# Fitting a helical minibinder to ribosomal protein uS11

A surface that mixes exposed nonpolar side chains with lysines and arginines sets a binder two tasks: to cover the greasy patches, and to accommodate the charges without burying them unpaired. This site on small ribosomal subunit protein uS11, from Holosporaceae, posed that problem to a 76-residue minibinder. Every statement about binding comes from a predicted interface, with structures and outcomes alike computed rather than measured.

Target sequence: MSKKKRVGVKKKSVHKSGKVYIKATSNNTIMTLVSNETKQVIAWCSPGVVNIKGSRKSTPYAAQTAANKLSEKMHEFGMVEVDIVLVGLGSGRDSAMKAIQGNGFRINSVEDRTSFPHNGCKLPRRPRV

Starting binder: WTEEYMDKILEEMAEALEQNPDALEDLEEQGETILEILEEIDKNDGGKNSRAFKKLRKKFRRKFRKLLREARRKLQ

Backbone model:
Amino acid sequence: MSKKKRVGVKKKSVHKSGKVYIKATSNNTIMTLVSNETKQVIAWCSPGVVNIKGSRKSTPYAAQTAANKLSEKMHEFGMVEVDIVLVGLGSGRDSAMKAIQGNGFRINSVEDRTSFPHNGCKLPRRPRV
Amino acid sequence: WTEEYMDKILEEMAEALEQNPDALEDLEEQGETILEILEEIDKNDGGKNSRAFKKLRKKFRRKFRKLLREARRKLQ
Repeated sequence: MSKKKRVGVKKKSVHKSGKVYIKATSNNTIMTLVSNETKQVIAWCSPGVVNIKGSRKSTPYAAQTAANKLSEKMHEFGMVEVDIVLVGLGSGRDSAMKAIQGNGFRINSVEDRTSFPHNGCKLPRRPRV
Repeated sequence: WTEEYMDKILEEMAEALEQNPDALEDLEEQGETILEILEEIDKNDGGKNSRAFKKLRKKFRRKFRKLLREARRKLQ
């Protein structure tokens, strides 16, 4: 089944499976790539890296642009399978995830690890006995 | 996790700051996130390389904080 996927790009090291941490805050959407094979942080991207400044860093467009940039790096590593970890409820969260999906990766899992919300959201999490 | 990748990440951060000084806040958050991820990986792996891993994480934190301090001086 996976024989249709070939790495046609020269790489010093190949990372076929990785985990993308998408941290979407009210101010920014940052992304960190960790190789599942070596358990190393091998890449990162954020709107600032793509020259998006100020309050525009929190926009869905900024997140999409940064995710596309990270996806290019992921292709250079020969990555084909991706786990997505979502942290936070920022406006760029869905756009970053969609951009990664649109770049042709096999999404193996999506995990929501959003910490307790900081501002204004009510969660029914208090009932620990 | 290797010192080679740590140095590459730090170099990329320094270059991003030269290109866009407004990226300082991004890098503060990015560096903290990397430290959190590295700590999580250390705990989940049962600590087989924990001593070496902790040394690299401490070195990253030190260099990262130096980078931030220098960048803040420029913007002040």

Initially, the binder's first helix laid I9 and M13 against target W44. Its second helix crossed the target's strands, pairing binder D26 with target K57 and binder E40 with target R113.

## A23N+I37F

Compared with the starting design, A23N+I37F was predicted to bind more weakly. In the second helix, N23 added hydrogen bonds to the backbone of target G48 and V49, while F37 kept target Y21 and V34 but exchanged T32 for V41. Burying an amide or accommodating a larger ring may have cost more than these contacts returned.

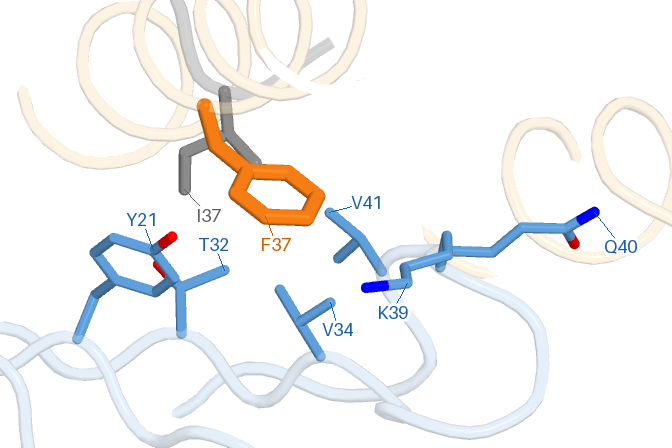
I37F beside target Y21, T32, V34 and V41, with the old side chain gray, the new one orange and target residues blue. Each close-up shows one of several predicted models, with close polar atoms joined by dashes; only those that persist from model to model count as bonds in the text.

## I9V+A23R+E29K+Q30N

Introduced into the binder, I9V+A23R+E29K+Q30N gave a severely compromised predicted affinity, with no reliable pose. I9 had touched target V41 and W44, and Q30 had hydrogen-bonded to target T32 and the M31 backbone. Shortening both, while adding positive charge near a basic surface, plausibly undermined the fit.

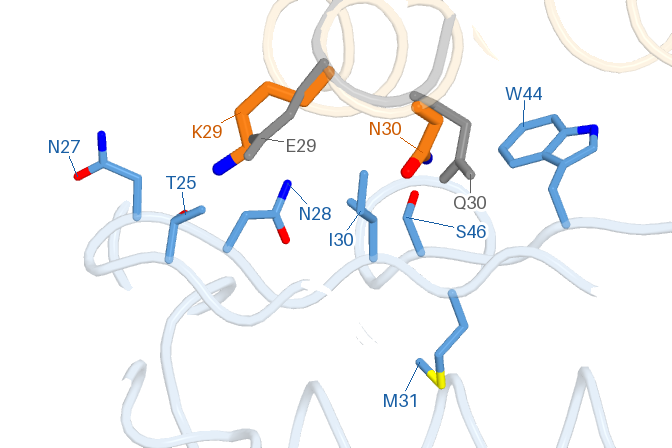
Q30N and E29K, laid onto the earlier pose, near target N28, I30 and W44.

## I9Y+N20L+Q30S+I37Q

With I9Y+N20L+Q30S+I37Q applied, predicted binding went down sharply, and the binder could not be placed with confidence. Leucine could not reproduce a side-chain hydrogen bond from loop residue N20 to the target G48 backbone, and glutamine made position 37 polar where it had covered target Y21 and V34. No single cause could be separated.

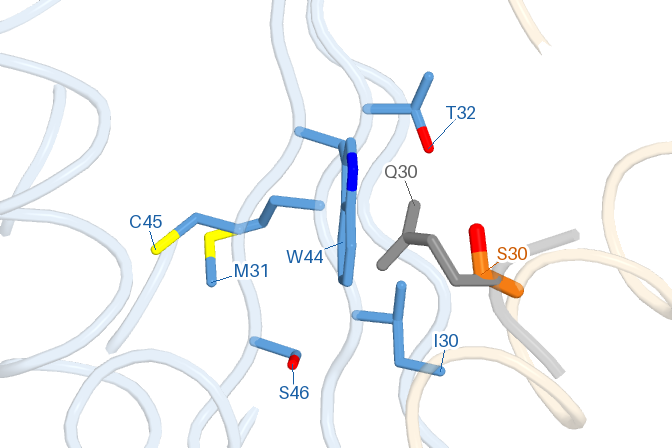
Q30S near target I30, M31, T32 and W44.

## A23M+T33F

Against the starting design, A23M+T33F was stronger in predicted binding. A23 had touched only target G48, whereas methionine also reached W44 and V49. T33 had merely grazed the target's strands, whereas phenylalanine rested on Y21, K23, I30, T32 and V87. Filling unused space probably helped, although neither mutation was tested alone. The pair was carried forward.

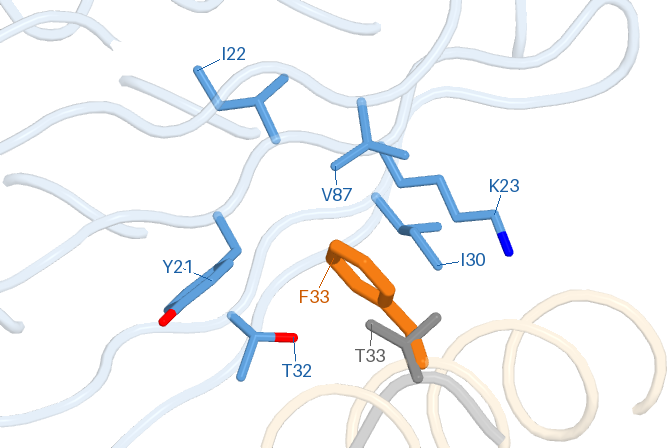
T33F among target Y21, K23, I30, T32 and V87.

## Q30D+E39D

Q30D+E39D left the computed affinity essentially conserved. D30 stayed against target I30 and W44 but moved its hydrogen bonds from M31 and T32 to N28 and S46, apparently an even exchange. Binder position 39 made no lasting contact before or after. Neither mutation was retained here.

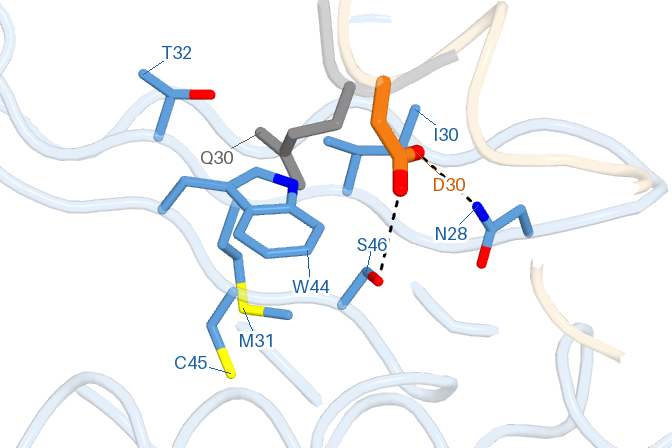
Q30D with target N28, M31, T32, W44 and S46.

## E29Q+F33H

When E29Q+F33H was applied, modelled binding stayed flat. Position 29 switched its hydrogen bond from target N28 to N27. Histidine kept target Y21 and K23 but released I30, T32 and V87, suggesting that phenylalanine's full reach was dispensable. The best design so far stood.

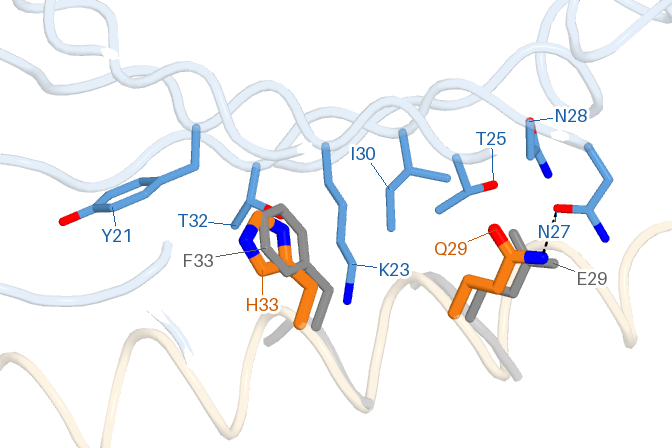
F33H and E29Q near target Y21, K23, N27 and N28.

## E12R+D26K+E29Y+I41F

Relative to the best design so far, E12R+D26K+E29Y+I41F was predicted to be far weaker and yielded no trustworthy complex. D26 had formed a salt bridge with target K57 and hydrogen bonds to N28, S46 and the G48 backbone. Lysine there would be expected to repel K57, although the charge reversal beside target W44 at binder position 12, or either new ring, could also have contributed.

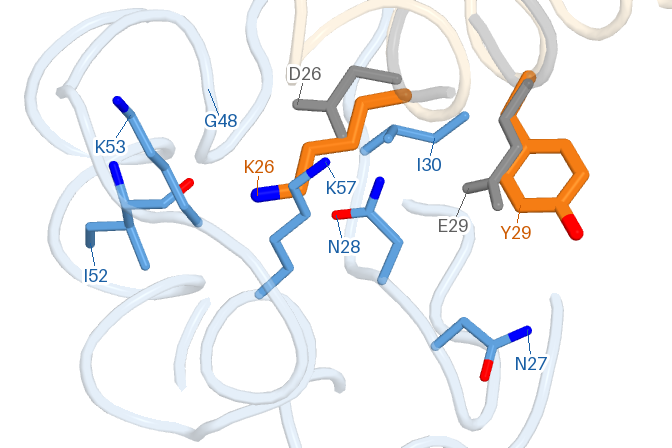
D26K and E29Y, laid onto the earlier pose, near target N28, G48, K53 and K57.

## D22E+D26Y+E29D+F33K

Introducing D22E+D26Y+E29D+F33K badly compromised the predicted affinity, leaving the pose uncertain. Positions 22 and 29 remained acidic, but tyrosine removed the charge that D26 had offered target K57, and K33 brought a positive charge toward target K23. Lost charge complementarity was a likely, though unisolated, explanation.

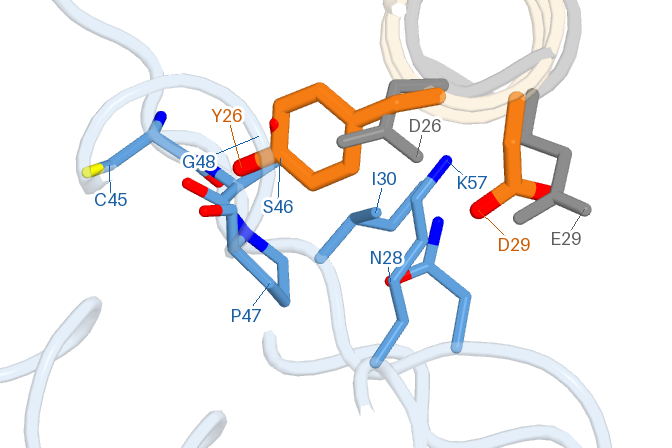
D26Y and E29D, laid onto the earlier pose, near target N28, S46 and K57.

## E4L+Q30I+F33S+F53S

With E4L+Q30I+F33S+F53S in place, computed binding held roughly level, and the variant was not adopted. Isoleucine at binder position 30 kept packing against target I30 and W44 without glutamine's hydrogen bonds, while S33 gave up most of the ring's contacts. Binder positions 4 and 53 had little contact to lose. The contacts did not explain this tolerance, which cautioned against crediting F33 alone for the earlier gain.

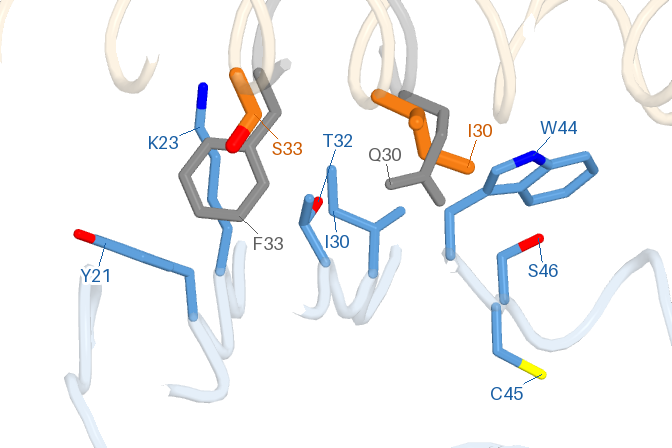
Q30I and F33S facing target Y21, I30, T32 and W44.

## Q30D+I37V+K43R+N44E

Q30D+I37V+K43R+N44E was predicted to bind more strongly than the best design so far. D30 again hydrogen-bonded to target N28 and S46, V37 preserved the contacts with target Y21 and T32, and R43 stayed off the interface. Binder position 44, previously unengaged, now formed salt bridges with target K19 and R113. Since Q30D had made little difference alongside E39D, these bridges were a plausible but unproven source of the gain. All four mutations were kept.

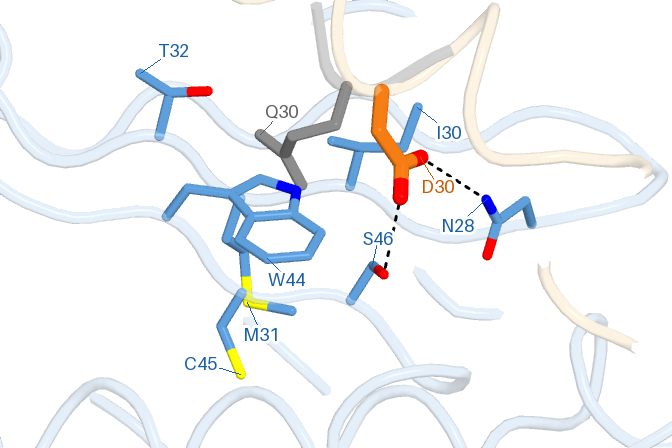
Q30D beside target N28, I30, W44 and S46.

## D30F+I41V

In the model, D30F+I41V gave a compromised affinity. F30 still lay against target I30 and W44 but could not hydrogen-bond to N28 or S46, while V41 retained target V34 and K39. The lost polar contacts may have mattered, but isoleucine had been tolerated at position 30, so the ring's bulk or the shorter side chain at 41 could also have been responsible.

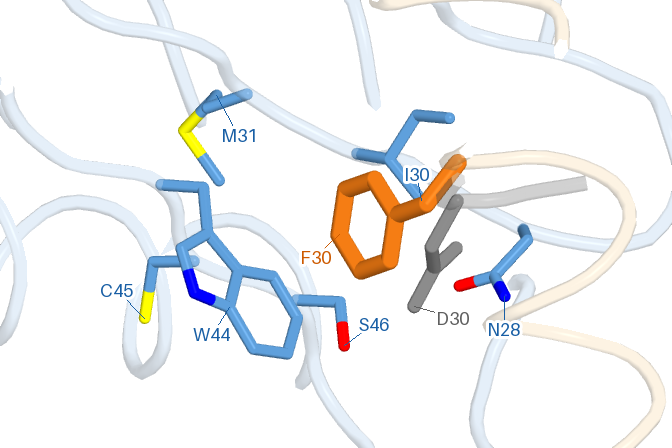
D30F near target N28, I30, W44 and S46.

## T2P+D30P+F33L+E44D

Applying T2P+D30P+F33L+E44D sent predicted binding down. Near the binder's start, P2 gained contact with target Q40. However, P30 lost aspartate's hydrogen bonds and may have strained the second helix, L33 left target Y21 while gaining M31, and the shorter D44 reached target R113 but no longer K19.

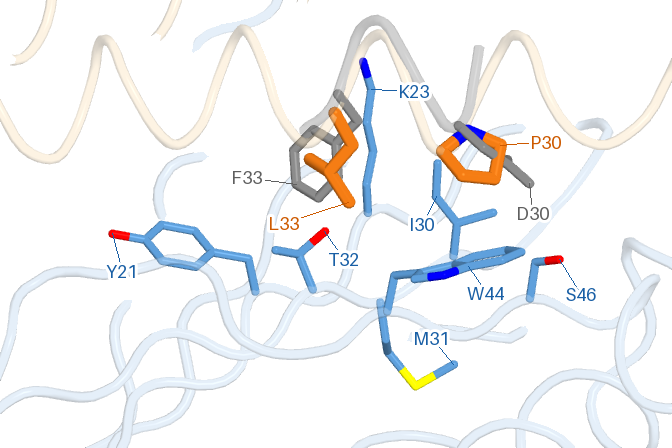
F33L and D30P near target Y21, I30, M31 and W44.

## Q19I+L27V+E29A+F53A

Beside the best design so far, Q19I+L27V+E29A+F53A was weaker in computed binding. Binder Q19, E29 and F53 had only brushed the target, but L27 had rested on target W44, which valine failed to reach. Uncovering that indole was the most evident loss, although first-helix contacts with target H15 and A43 also disappeared.

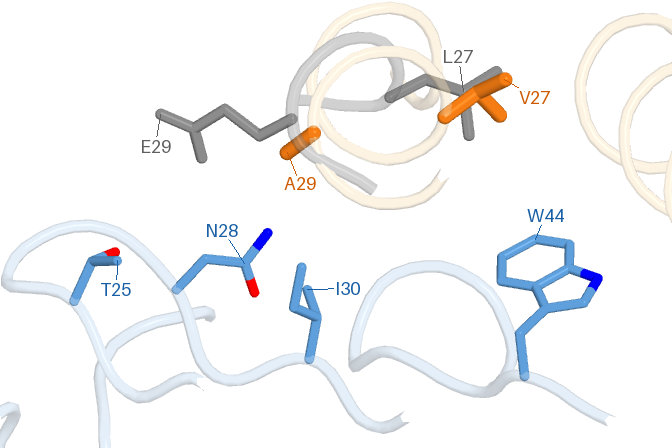
E29A and L27V near target T25, N28, I30 and W44.

## L27M+E36Q

The predicted affinity was conserved with L27M+E36Q, and the variant was set aside. Methionine maintained the contact with target W44, consistent with position 27 favoring a long nonpolar side chain. Q36 forfeited the salt bridge to target K23, so that pairing appeared dispensable here.

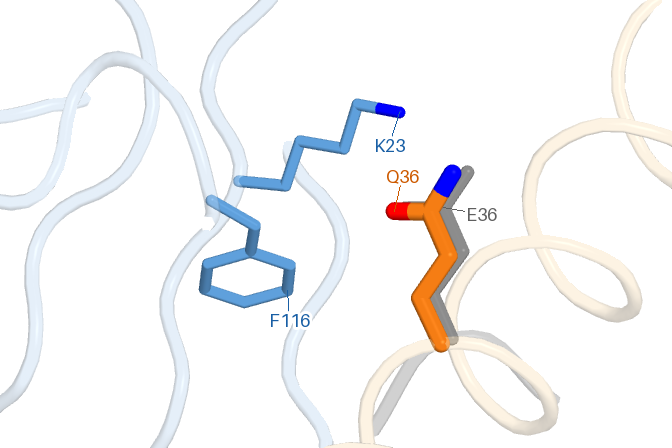
E36Q beside target K23 and F116.

## T2N+N20D

Once T2N+N20D was applied, predicted binding went up. T2 had scarcely met target Q40, whereas N2 made a backbone hydrogen bond to it. In the loop between the first two helices, D20 traded hydrogen bonds with the target G48 and I52 backbone for a salt bridge with K53. The added negative charge probably suited this basic edge, though the mutations were not separated. Both were carried forward.

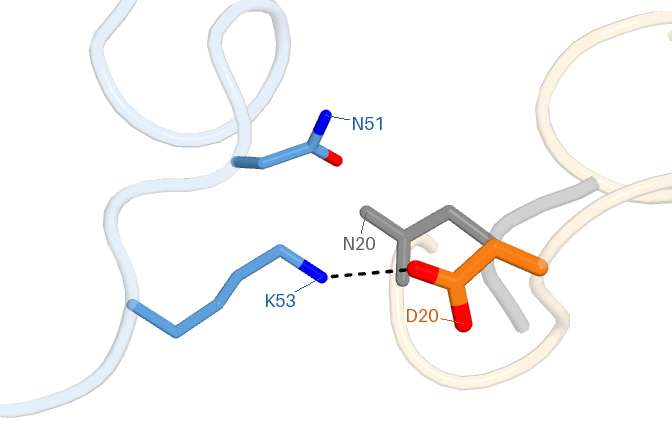
N20D near target N51 and K53, with the old binder laid onto the new pose.

## K8Y+D22E+D30L+V37I

Compared with the best design so far, K8Y+D22E+D30L+V37I was far weaker by prediction. Y8 stayed clear of the target, E22 leaned on target K53, and I37 kept target Y21 and T32. L30 touched target I30 and W44 but lost aspartate's hydrogen bonds to W44 and S46, and the binder's N2 contact with target Q40 vanished. Given the earlier tolerance of isoleucine at position 30, these changes did not fully explain the size of the fall.

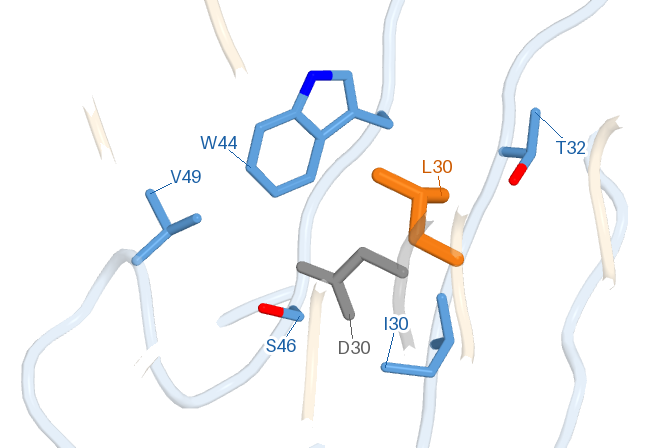
D30L near target I30, T32, W44 and S46.

## N2H+V37D+E40F+I41Q

Introduced together, N2H+V37D+E40F+I41Q greatly compromised the modelled affinity, and no dependable pose emerged. V37 had covered target Y21 and T32, I41 had lain on target V34 and K39, and E40 had paired with target R113. The variant put polar groups at the nonpolar contacts and a ring at the charged one, probably mismatching this stretch of the second helix.

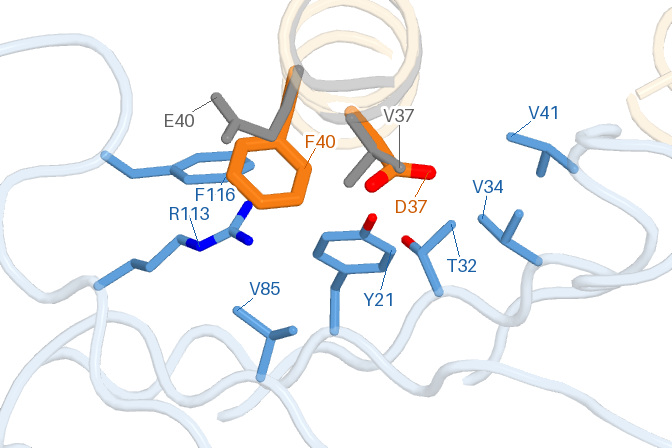
E40F and V37D, laid onto the earlier pose, near target Y21, T32, R113 and F116.

## The resulting design

The best design overall carried T2N+N20D+A23M+Q30D+T33F+I37V+K43R+N44E. It was predicted to bind far better than the start, with a confidently modelled interface.

Final binder: WNEEYMDKILEEMAEALEQDPDMLEDLEEDGEFILEVLEEIDREDGGKNSRAFKKLRKKFRRKFRKLLREARRKLQ

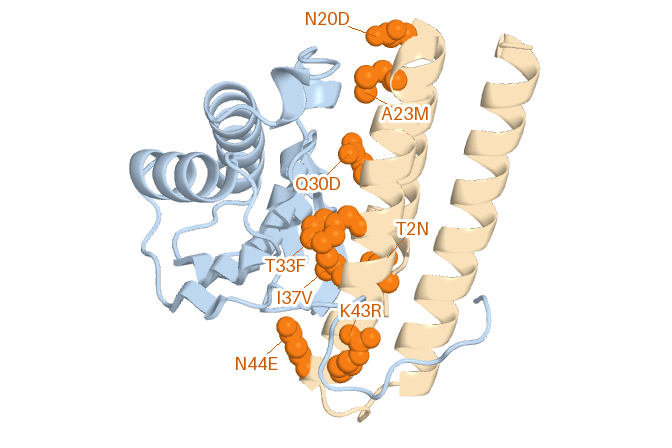
The final complex, with the target pale blue, the binder pale orange and side chains that differ from the start as orange spheres.

## What this target wants from a binder

The predictions favored nonpolar cover for the target's strands. Binder I9, M13 and I34 rested on target W44, while V37 and I41 covered Y21, T32 and V34. Position 27 accepted leucine or methionine, and position 37 suited valine or isoleucine. M23, against target G48 and K53, arrived with F33 in a favorable pair, although histidine and serine were tolerated at 33 in combination with other mutations.

Around that cover, the predictions favored acids facing the target's basic residues: binder D20 and D26 toward K53 and K57, E12 toward K73, E40 toward R113, and E44 toward K19 and R113. Aspartate at binder position 30 hydrogen-bonded beside target W44 and S46, though it was not the only workable choice.

The changes to avoid, judged from variants with several mutations each, were new positive charges at the interface, replacement of D26, polar side chains at 37 and 41, shortening at 27 or 44, and phenylalanine, leucine or proline in place of D30.